Biochemist: The target is ribosomal protein S7 from Streptophytina, and the site mixes exposed leucines and tryptophans with charges of both signs. How does a 63-residue minibinder cover the greasy parts without stranding a charge?

Target sequence: MTHSILSLIHELNPNQKALIHKFVNILMTQGKKTKSRQILFQTIEVLRESLPPSDEKDKHKPTQITIDYLFQAISNVQPLLEVKKIRIAGSTQWIPSTISVNRQQTLAIRWILEAAKKRPSVRVSFPDRSKGTRFSHKLAAEILEASKKTGFARKKRDELHKLAEANRSFSHYRWWSL

Starting binder sequence: SLKERAEILMLFAMLELERMEDEKDKRAMVELIEKIEKVLNGPPTKEEVKEFVREFDEILNSN

The two are predicted to dock like this:
Amino acid sequence: MTHSILSLIHELNPNQKALIHKFVNILMTQGKKTKSRQILFQTIEVLRESLPPSDEKDKHKPTQITIDYLFQAISNVQPLLEVKKIRIAGSTQWIPSTISVNRQQTLAIRWILEAAKKRPSVRVSFPDRSKGTRFSHKLAAEILEASKKTGFARKKRDELHKLAEANRSFSHYRWWSL
Amino acid sequence: SLKERAEILMLFAMLELERMEDEKDKRAMVELIEKIEKVLNGPPTKEEVKEFVREFDEILNSN
């Protein structure tokens, strides 16, 4: 365990490292990155234990596979479209708008954390140590669901897209015009 | 911009593709997405964007 997640983080590409740092920063409530890192590491460990053992003979890097679930969860929750309010010919209209990648990732992570906080508490038959440990279990559960395109965080993303789709009118609003 | 409008259309096409079941419609939508992607950074002309919109609407209305 001593070299597990920290050595994996050093092997990630620059974009993946940046995303992990963003996740830690959003977790941070008082600027104590070490505590937020501990929560994330515990979450990844809980998630790894929740995954079935590989029956494949590839015993290398089960932590890598677990990290891939985290990246997939964030990707699945990232919203691509939202609506913005504009004024056209004296009336107010809602039109679809893109979202920058940086903001997409921030929103996705926030929604995952918010959804995890709202999950009902579960009894842990093993040592019931702290709020951090229980939160790590909730967060791992939300991450697993989001990786499968389900869960409350994914639902928030889908609701935003449904709103954008409801305002998709190519013939009525002339927003195609320059 | 025309680039942004083409990008929004491509994103709508990708969202529709996730829930489409008809293989002919799915193939038509994939082809549309590929067309948009090829010109997105160029950027597309006004006529190209108008044609992409027509193709998108035809796929959705083909039943």

Structural biologist: At the outset, binder helix 1 runs across target L80, L81 and P96 and the charged helical surface around E165 and R168. Helix 3 also meets target R168, and both helices reach W176. Every structure and binding effect we discuss is a computed prediction, with no measurement behind it.

Biochemist: The best design so far is our reference, and I only have budget for variants that improve on it. Does L9R/F56W qualify?

Structural biologist: It doesn't; predicted binding goes down. In the reference, L9 on helix 1 rests against target W176, and F56 on helix 3 against R168. With a charge at one position and a larger ring at the other, the binder has no reliable placement, and either substitution could be responsible.

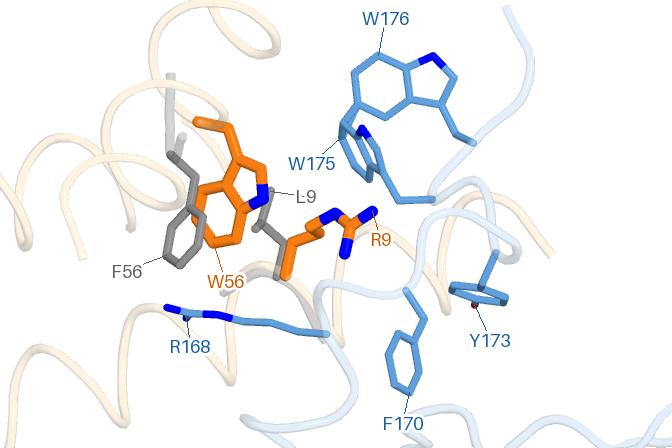
L9R/F56W near target R168, W175 and W176, with old side chains gray, new ones orange and target residues blue. These views use one predicted model apiece and draw its polar contacts as dashes; only those that persist from model to model count as bonds in the text.

Biochemist: Statement: L15I would impair recognition of the target. True?

Structural biologist: Not true; predicted recognition improves greatly. On helix 1, L15 touches only target H161, whereas isoleucine also reaches L80 and L81. The two are isomers, so I infer that branching nearer the backbone fits this hydrophobic patch better. The gain comes even though binder E18 now sits near the like-charged target D158. L15I enters the reference.

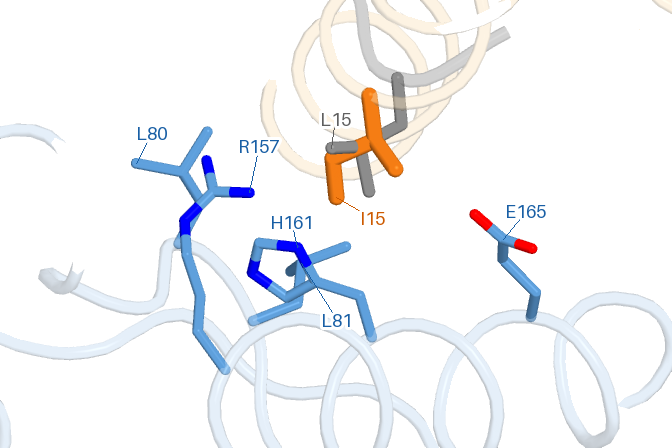
L15I with target L80, L81, R157, H161 and E165.

Biochemist: Does the F56S variant bind more tightly than this new reference?

Structural biologist: No, far less tightly in the model. Serine loses the ring's contact with target R168, and the binder shifts. Binder L60 and S62 take up R168, but I8 leaves target L81 and P96, and R5 loses its hydrogen bond to the W175 backbone. The phenylalanine apparently helps hold both helices in position.

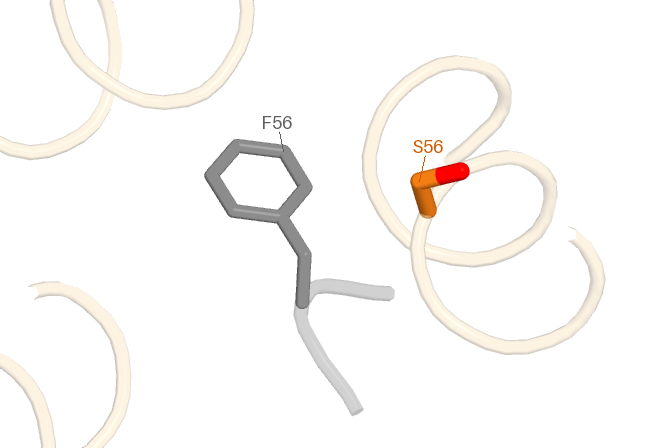
F56S, with the old binder laid onto the new pose and no target residue close enough to draw.

Biochemist: Does L9V/F12M do anything to binding at all?

Structural biologist: Yes, it is predicted to weaken it sharply. L9 has no persistent contact in this reference, and valine only grazes target W175. F12, in the middle of helix 1, lies among target L81, P96, A164, E165 and R168, and methionine keeps all but A164. A flexible chain may fill that space less well than a flat ring, though the valine could also contribute.

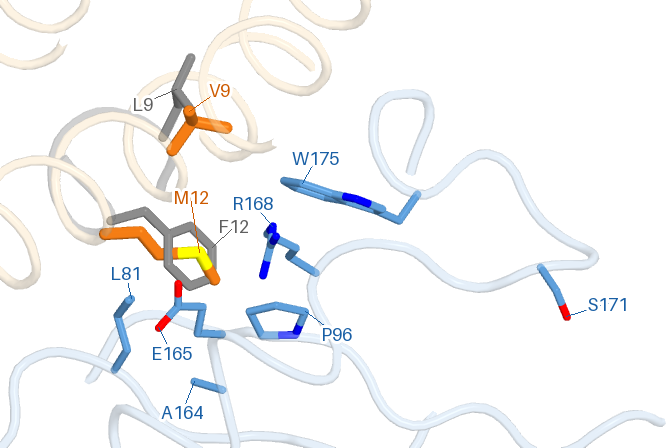
L9V/F12M with target L81, P96, A164, E165, R168 and W175.

Biochemist: Briefly, what is the expected effect of E4N/I15L?

Structural biologist: It is expected to diminish binding. E4, early in helix 1, holds no lasting contact, and asparagine just brushes target T98. Leucine at 15 gives up target L80 and L81, keeping only H161. That reverses the earlier gain and is the likelier cause.

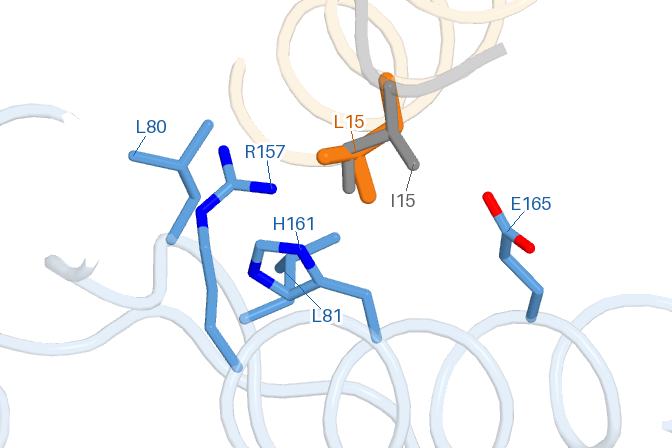
The I15L substitution with target L80, L81 and H161.

Biochemist: Does R19Q earn a place in my budget?

Structural biologist: It doesn't; computed binding falls steeply. R19 on helix 1 forms a salt bridge with target E165. Glutamine can donate hydrogen bonds but has no charge, and the model no longer settles on a pose. That suggests the ion pair helps anchor the binder.

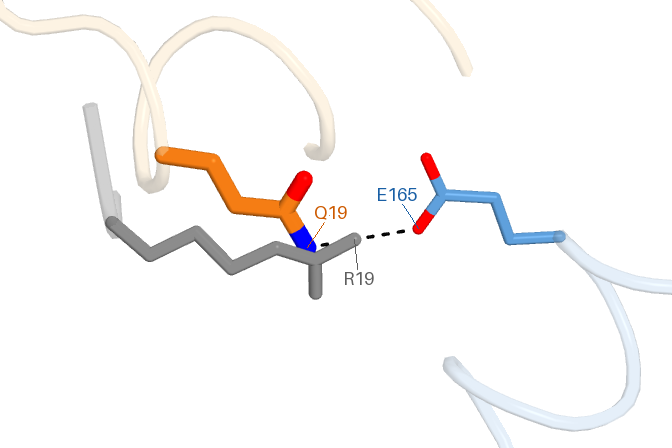
R19Q with target E165.

Biochemist: I propose that R5K/F12Q would impair recognition. True?

Structural biologist: True, the prediction is a severe impairment. In the reference, R5 lies against target W175 and hydrogen-bonds to its backbone. Lysine keeps the charge, while glutamine at 12 puts a polar amide where a ring covered target L81 and P96. I suspect the glutamine, but the substitutions come together and leave no trustworthy pose to inspect.

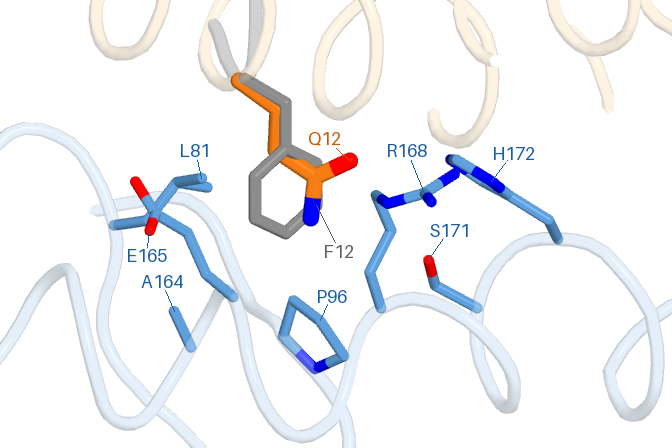
F12Q laid onto the earlier design's pose, with target L81, P96, A164, E165 and R168.

Biochemist: Is E16S a tighter binder than the reference?

Structural biologist: Yes, it is modelled as tighter. E16 on helix 1 holds its negative charge close to target E165, while the small, neutral serine scarcely reaches that residue. The benefit probably comes from removing repulsion beside the R19 salt bridge. E16S joins L15I in the reference.

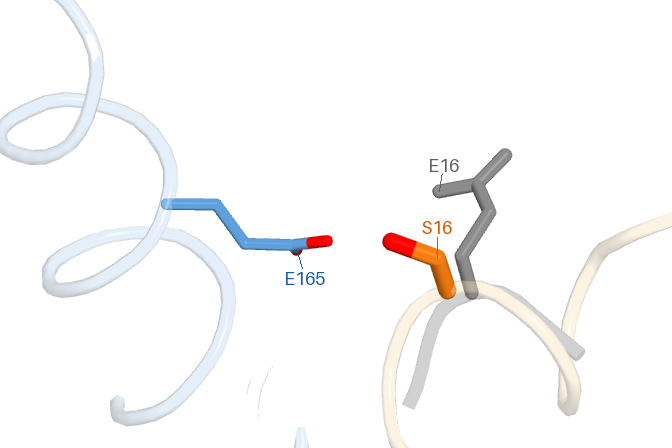
E16S with target E165.

Biochemist: Does E4I/E7D make any difference?

Structural biologist: Not really, it is predicted to be neutral. Neither side chain at 4 stays in touch with the target. Shortening E7 to aspartate loosens its contact with target T98, which binder I8 now meets. These two helix 1 positions seem peripheral, and the reference stands.

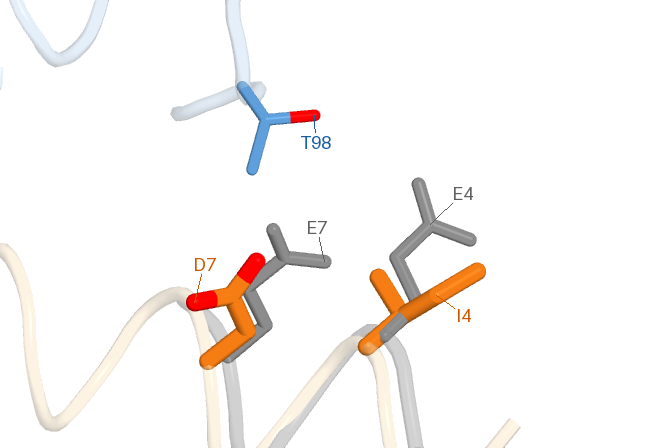
E4I/E7D with target T98.

Biochemist: What should I expect from R19F?

Structural biologist: Expect greatly diminished binding. The salt bridge to target E165 is gone, and the binder's placement again becomes uncertain. A polar amide and an aromatic ring both fare badly here, which points to the positive charge as what matters.

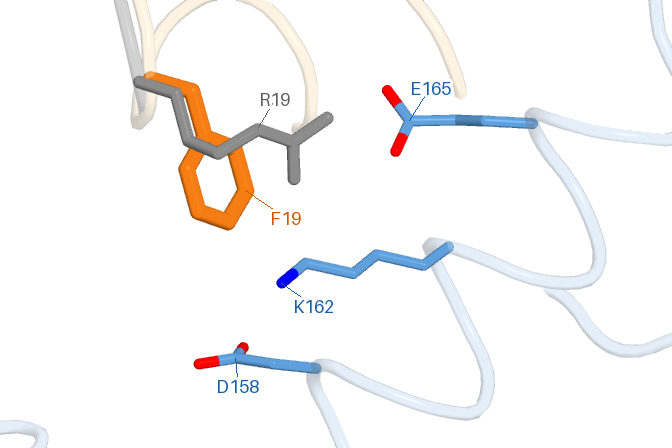
R19F laid onto the earlier design's pose, with target D158, K162 and E165.

Biochemist: Would L9F/F12Q qualify as an improvement?

Structural biologist: It wouldn't; predicted binding drops a long way. L9 only skims target W176, whereas F12 occupies the center of the site, and the variant has no dependable pose. Every round that replaces F12 does badly, although each includes a second substitution.

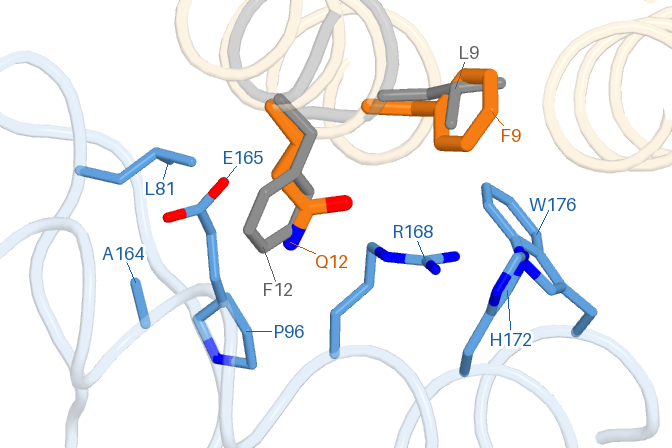
L9F/F12Q laid onto the earlier design's pose, with target L81, P96, A164, E165, R168 and W176.

Biochemist: True or false: R5W/E18Y would impair recognition?

Structural biologist: True, and heavily so in the prediction. Tryptophan at 5 stays against target W175 and adds S171, but loses the backbone hydrogen bond. E18, further along helix 1, has salt bridges to target R154 and R157, and tyrosine trades both for a contact with K149. Losing those ion pairs is a plausible cause, though this round cannot separate the two substitutions.

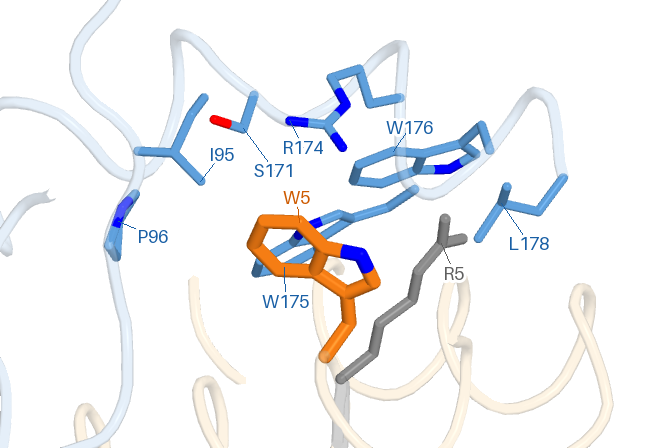
The R5W substitution with target P96, S171, W175 and W176.

Biochemist: Does V49M bind more tightly than the reference?

Structural biologist: No, about as tightly, by the computation. V49 on helix 3 has no stable contact in this reference, and the longer methionine only just reaches target W176. That seems too little to matter, and it is not kept.

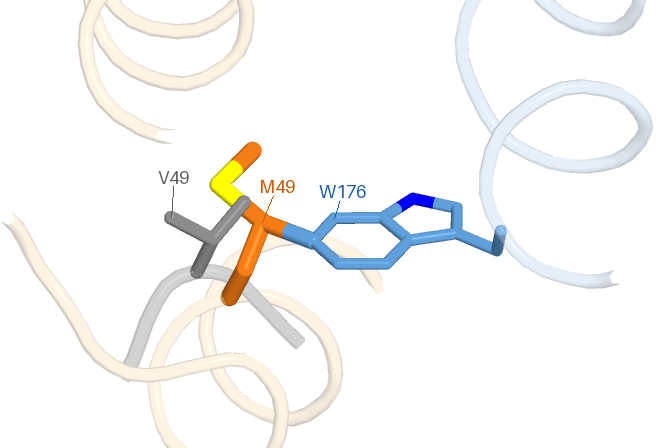
V49M with target W176.

Biochemist: Does V53I affect binding at all?

Structural biologist: Not really, it is modelled as neutral. V53 on helix 3 leans on target W176, and isoleucine leans on H172 instead. Exchanging one ring for another looks like an even trade, so valine stays.

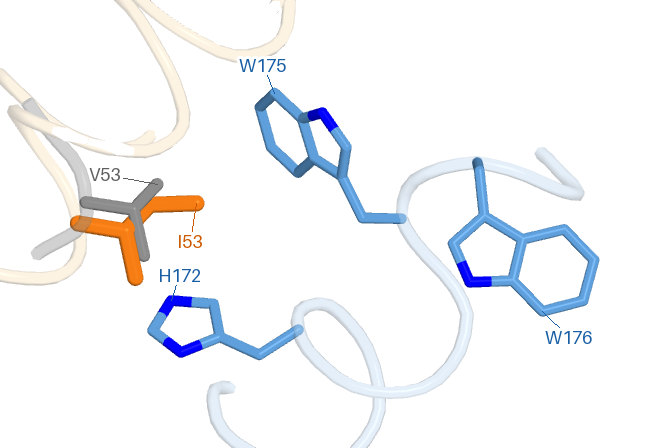
V53I with target H172, W175 and W176.

Biochemist: What is the short answer for R5K/I15L?

Structural biologist: It is expected to reduce binding. Lysine preserves both the packing against target W175 and the hydrogen bond to its backbone. Leucine keeps target H161 but loses the contacts isoleucine makes here with L80, L81 and E165. As before, position 15 is the likelier source of the loss.

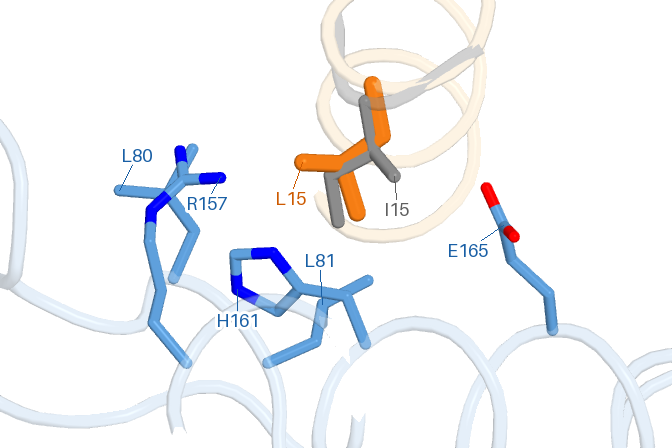
The I15L substitution with target L80, L81, H161 and E165.

Biochemist: Is E18W worth my budget?

Structural biologist: It isn't; computed binding goes far down. The salt bridges to target R154 and R157 vanish, and the binder adopts a different pose. The tryptophan hydrogen-bonds to target S171 and lies among L81, P96, A164, E165 and R168, where F12 sits in the reference. I infer that glutamate helps set the register of helix 1, while a large ring competes for the central patch.

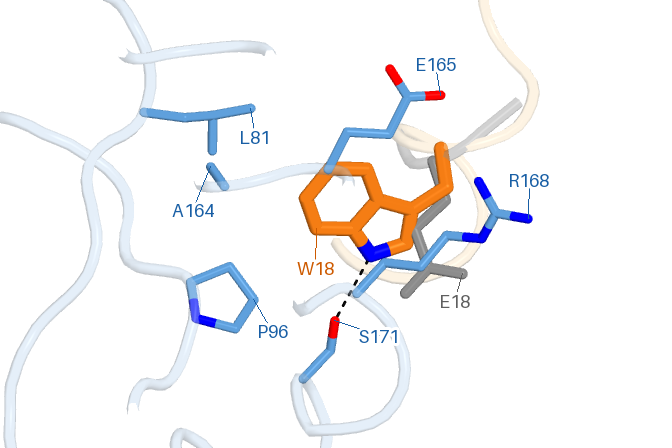
E18W, with the old binder laid onto the new pose, and target L81, P96, A164, E165, R168 and S171.

Biochemist: Statement: R5P/V49M would impair recognition. True?

Structural biologist: Not true; recognition is predicted to improve. Proline gives up the hydrogen bond but still rests on target W175, and M49 now lies against both W175 and W176. Proline is often tolerated near the start of a helix, and its compact ring may let helix 3 approach the tryptophans. Since V49M alone is neutral, the gain seems to need the proline, by itself or in partnership. Both are carried forward.

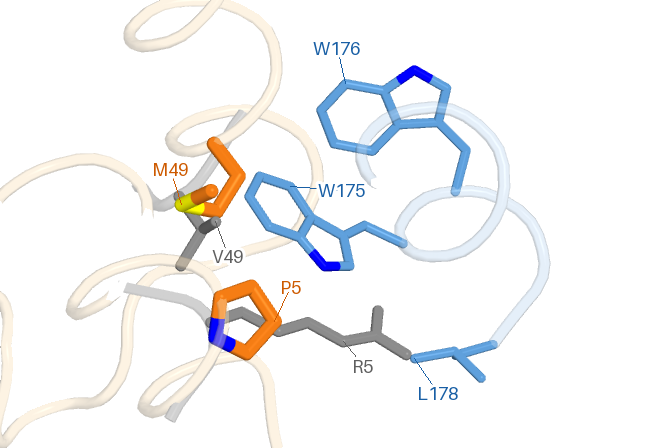
R5P/V49M with target W175, W176 and L178.

Biochemist: Which design is best overall?

Structural biologist: That one, R5P/L15I/E16S/V49M relative to the start. It is predicted to bind far better than the starting design, with a confidently modelled interface.

Final binder sequence: SLKEPAEILMLFAMISLERMEDEKDKRAMVELIEKIEKVLNGPPTKEEMKEFVREFDEILNSN

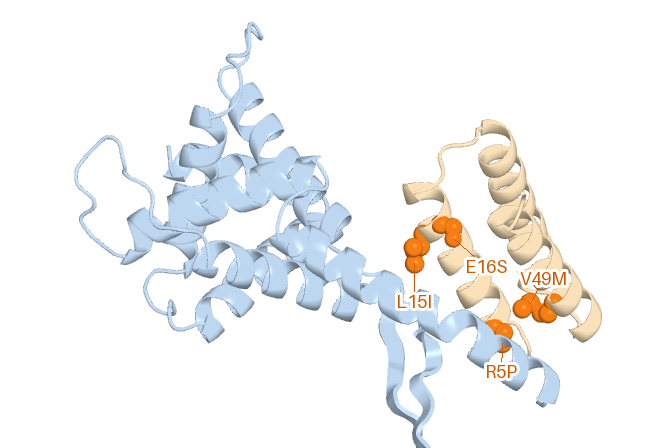
The whole final complex, with the target pale blue, the binder pale orange and side chains that differ from the start as orange spheres.

Biochemist: So what does this target want from a binder?

Structural biologist: The predictions favor a hydrophobic stripe on helix 1, with I8, L11, F12 and I15 covering target L80, L81 and P96. Isoleucine beats leucine at 15, and an aromatic ring looks best at 12, though that position is never tested alone. Beside the stripe, they favor a negative charge at 18 for target R154 and R157, a positive charge at 19 for E165, and a small neutral residue at 16.

At the target's tryptophans, they favor nonpolar packing from P5, M49 and V53, supported in the final model by K46 and K50 against W176. Target R168 is met by the ring of F56 and a salt bridge from D57. The predictions argue against an acid at 16, an uncharged residue at 19, a bulky aromatic at 18, and a small polar side chain at 56.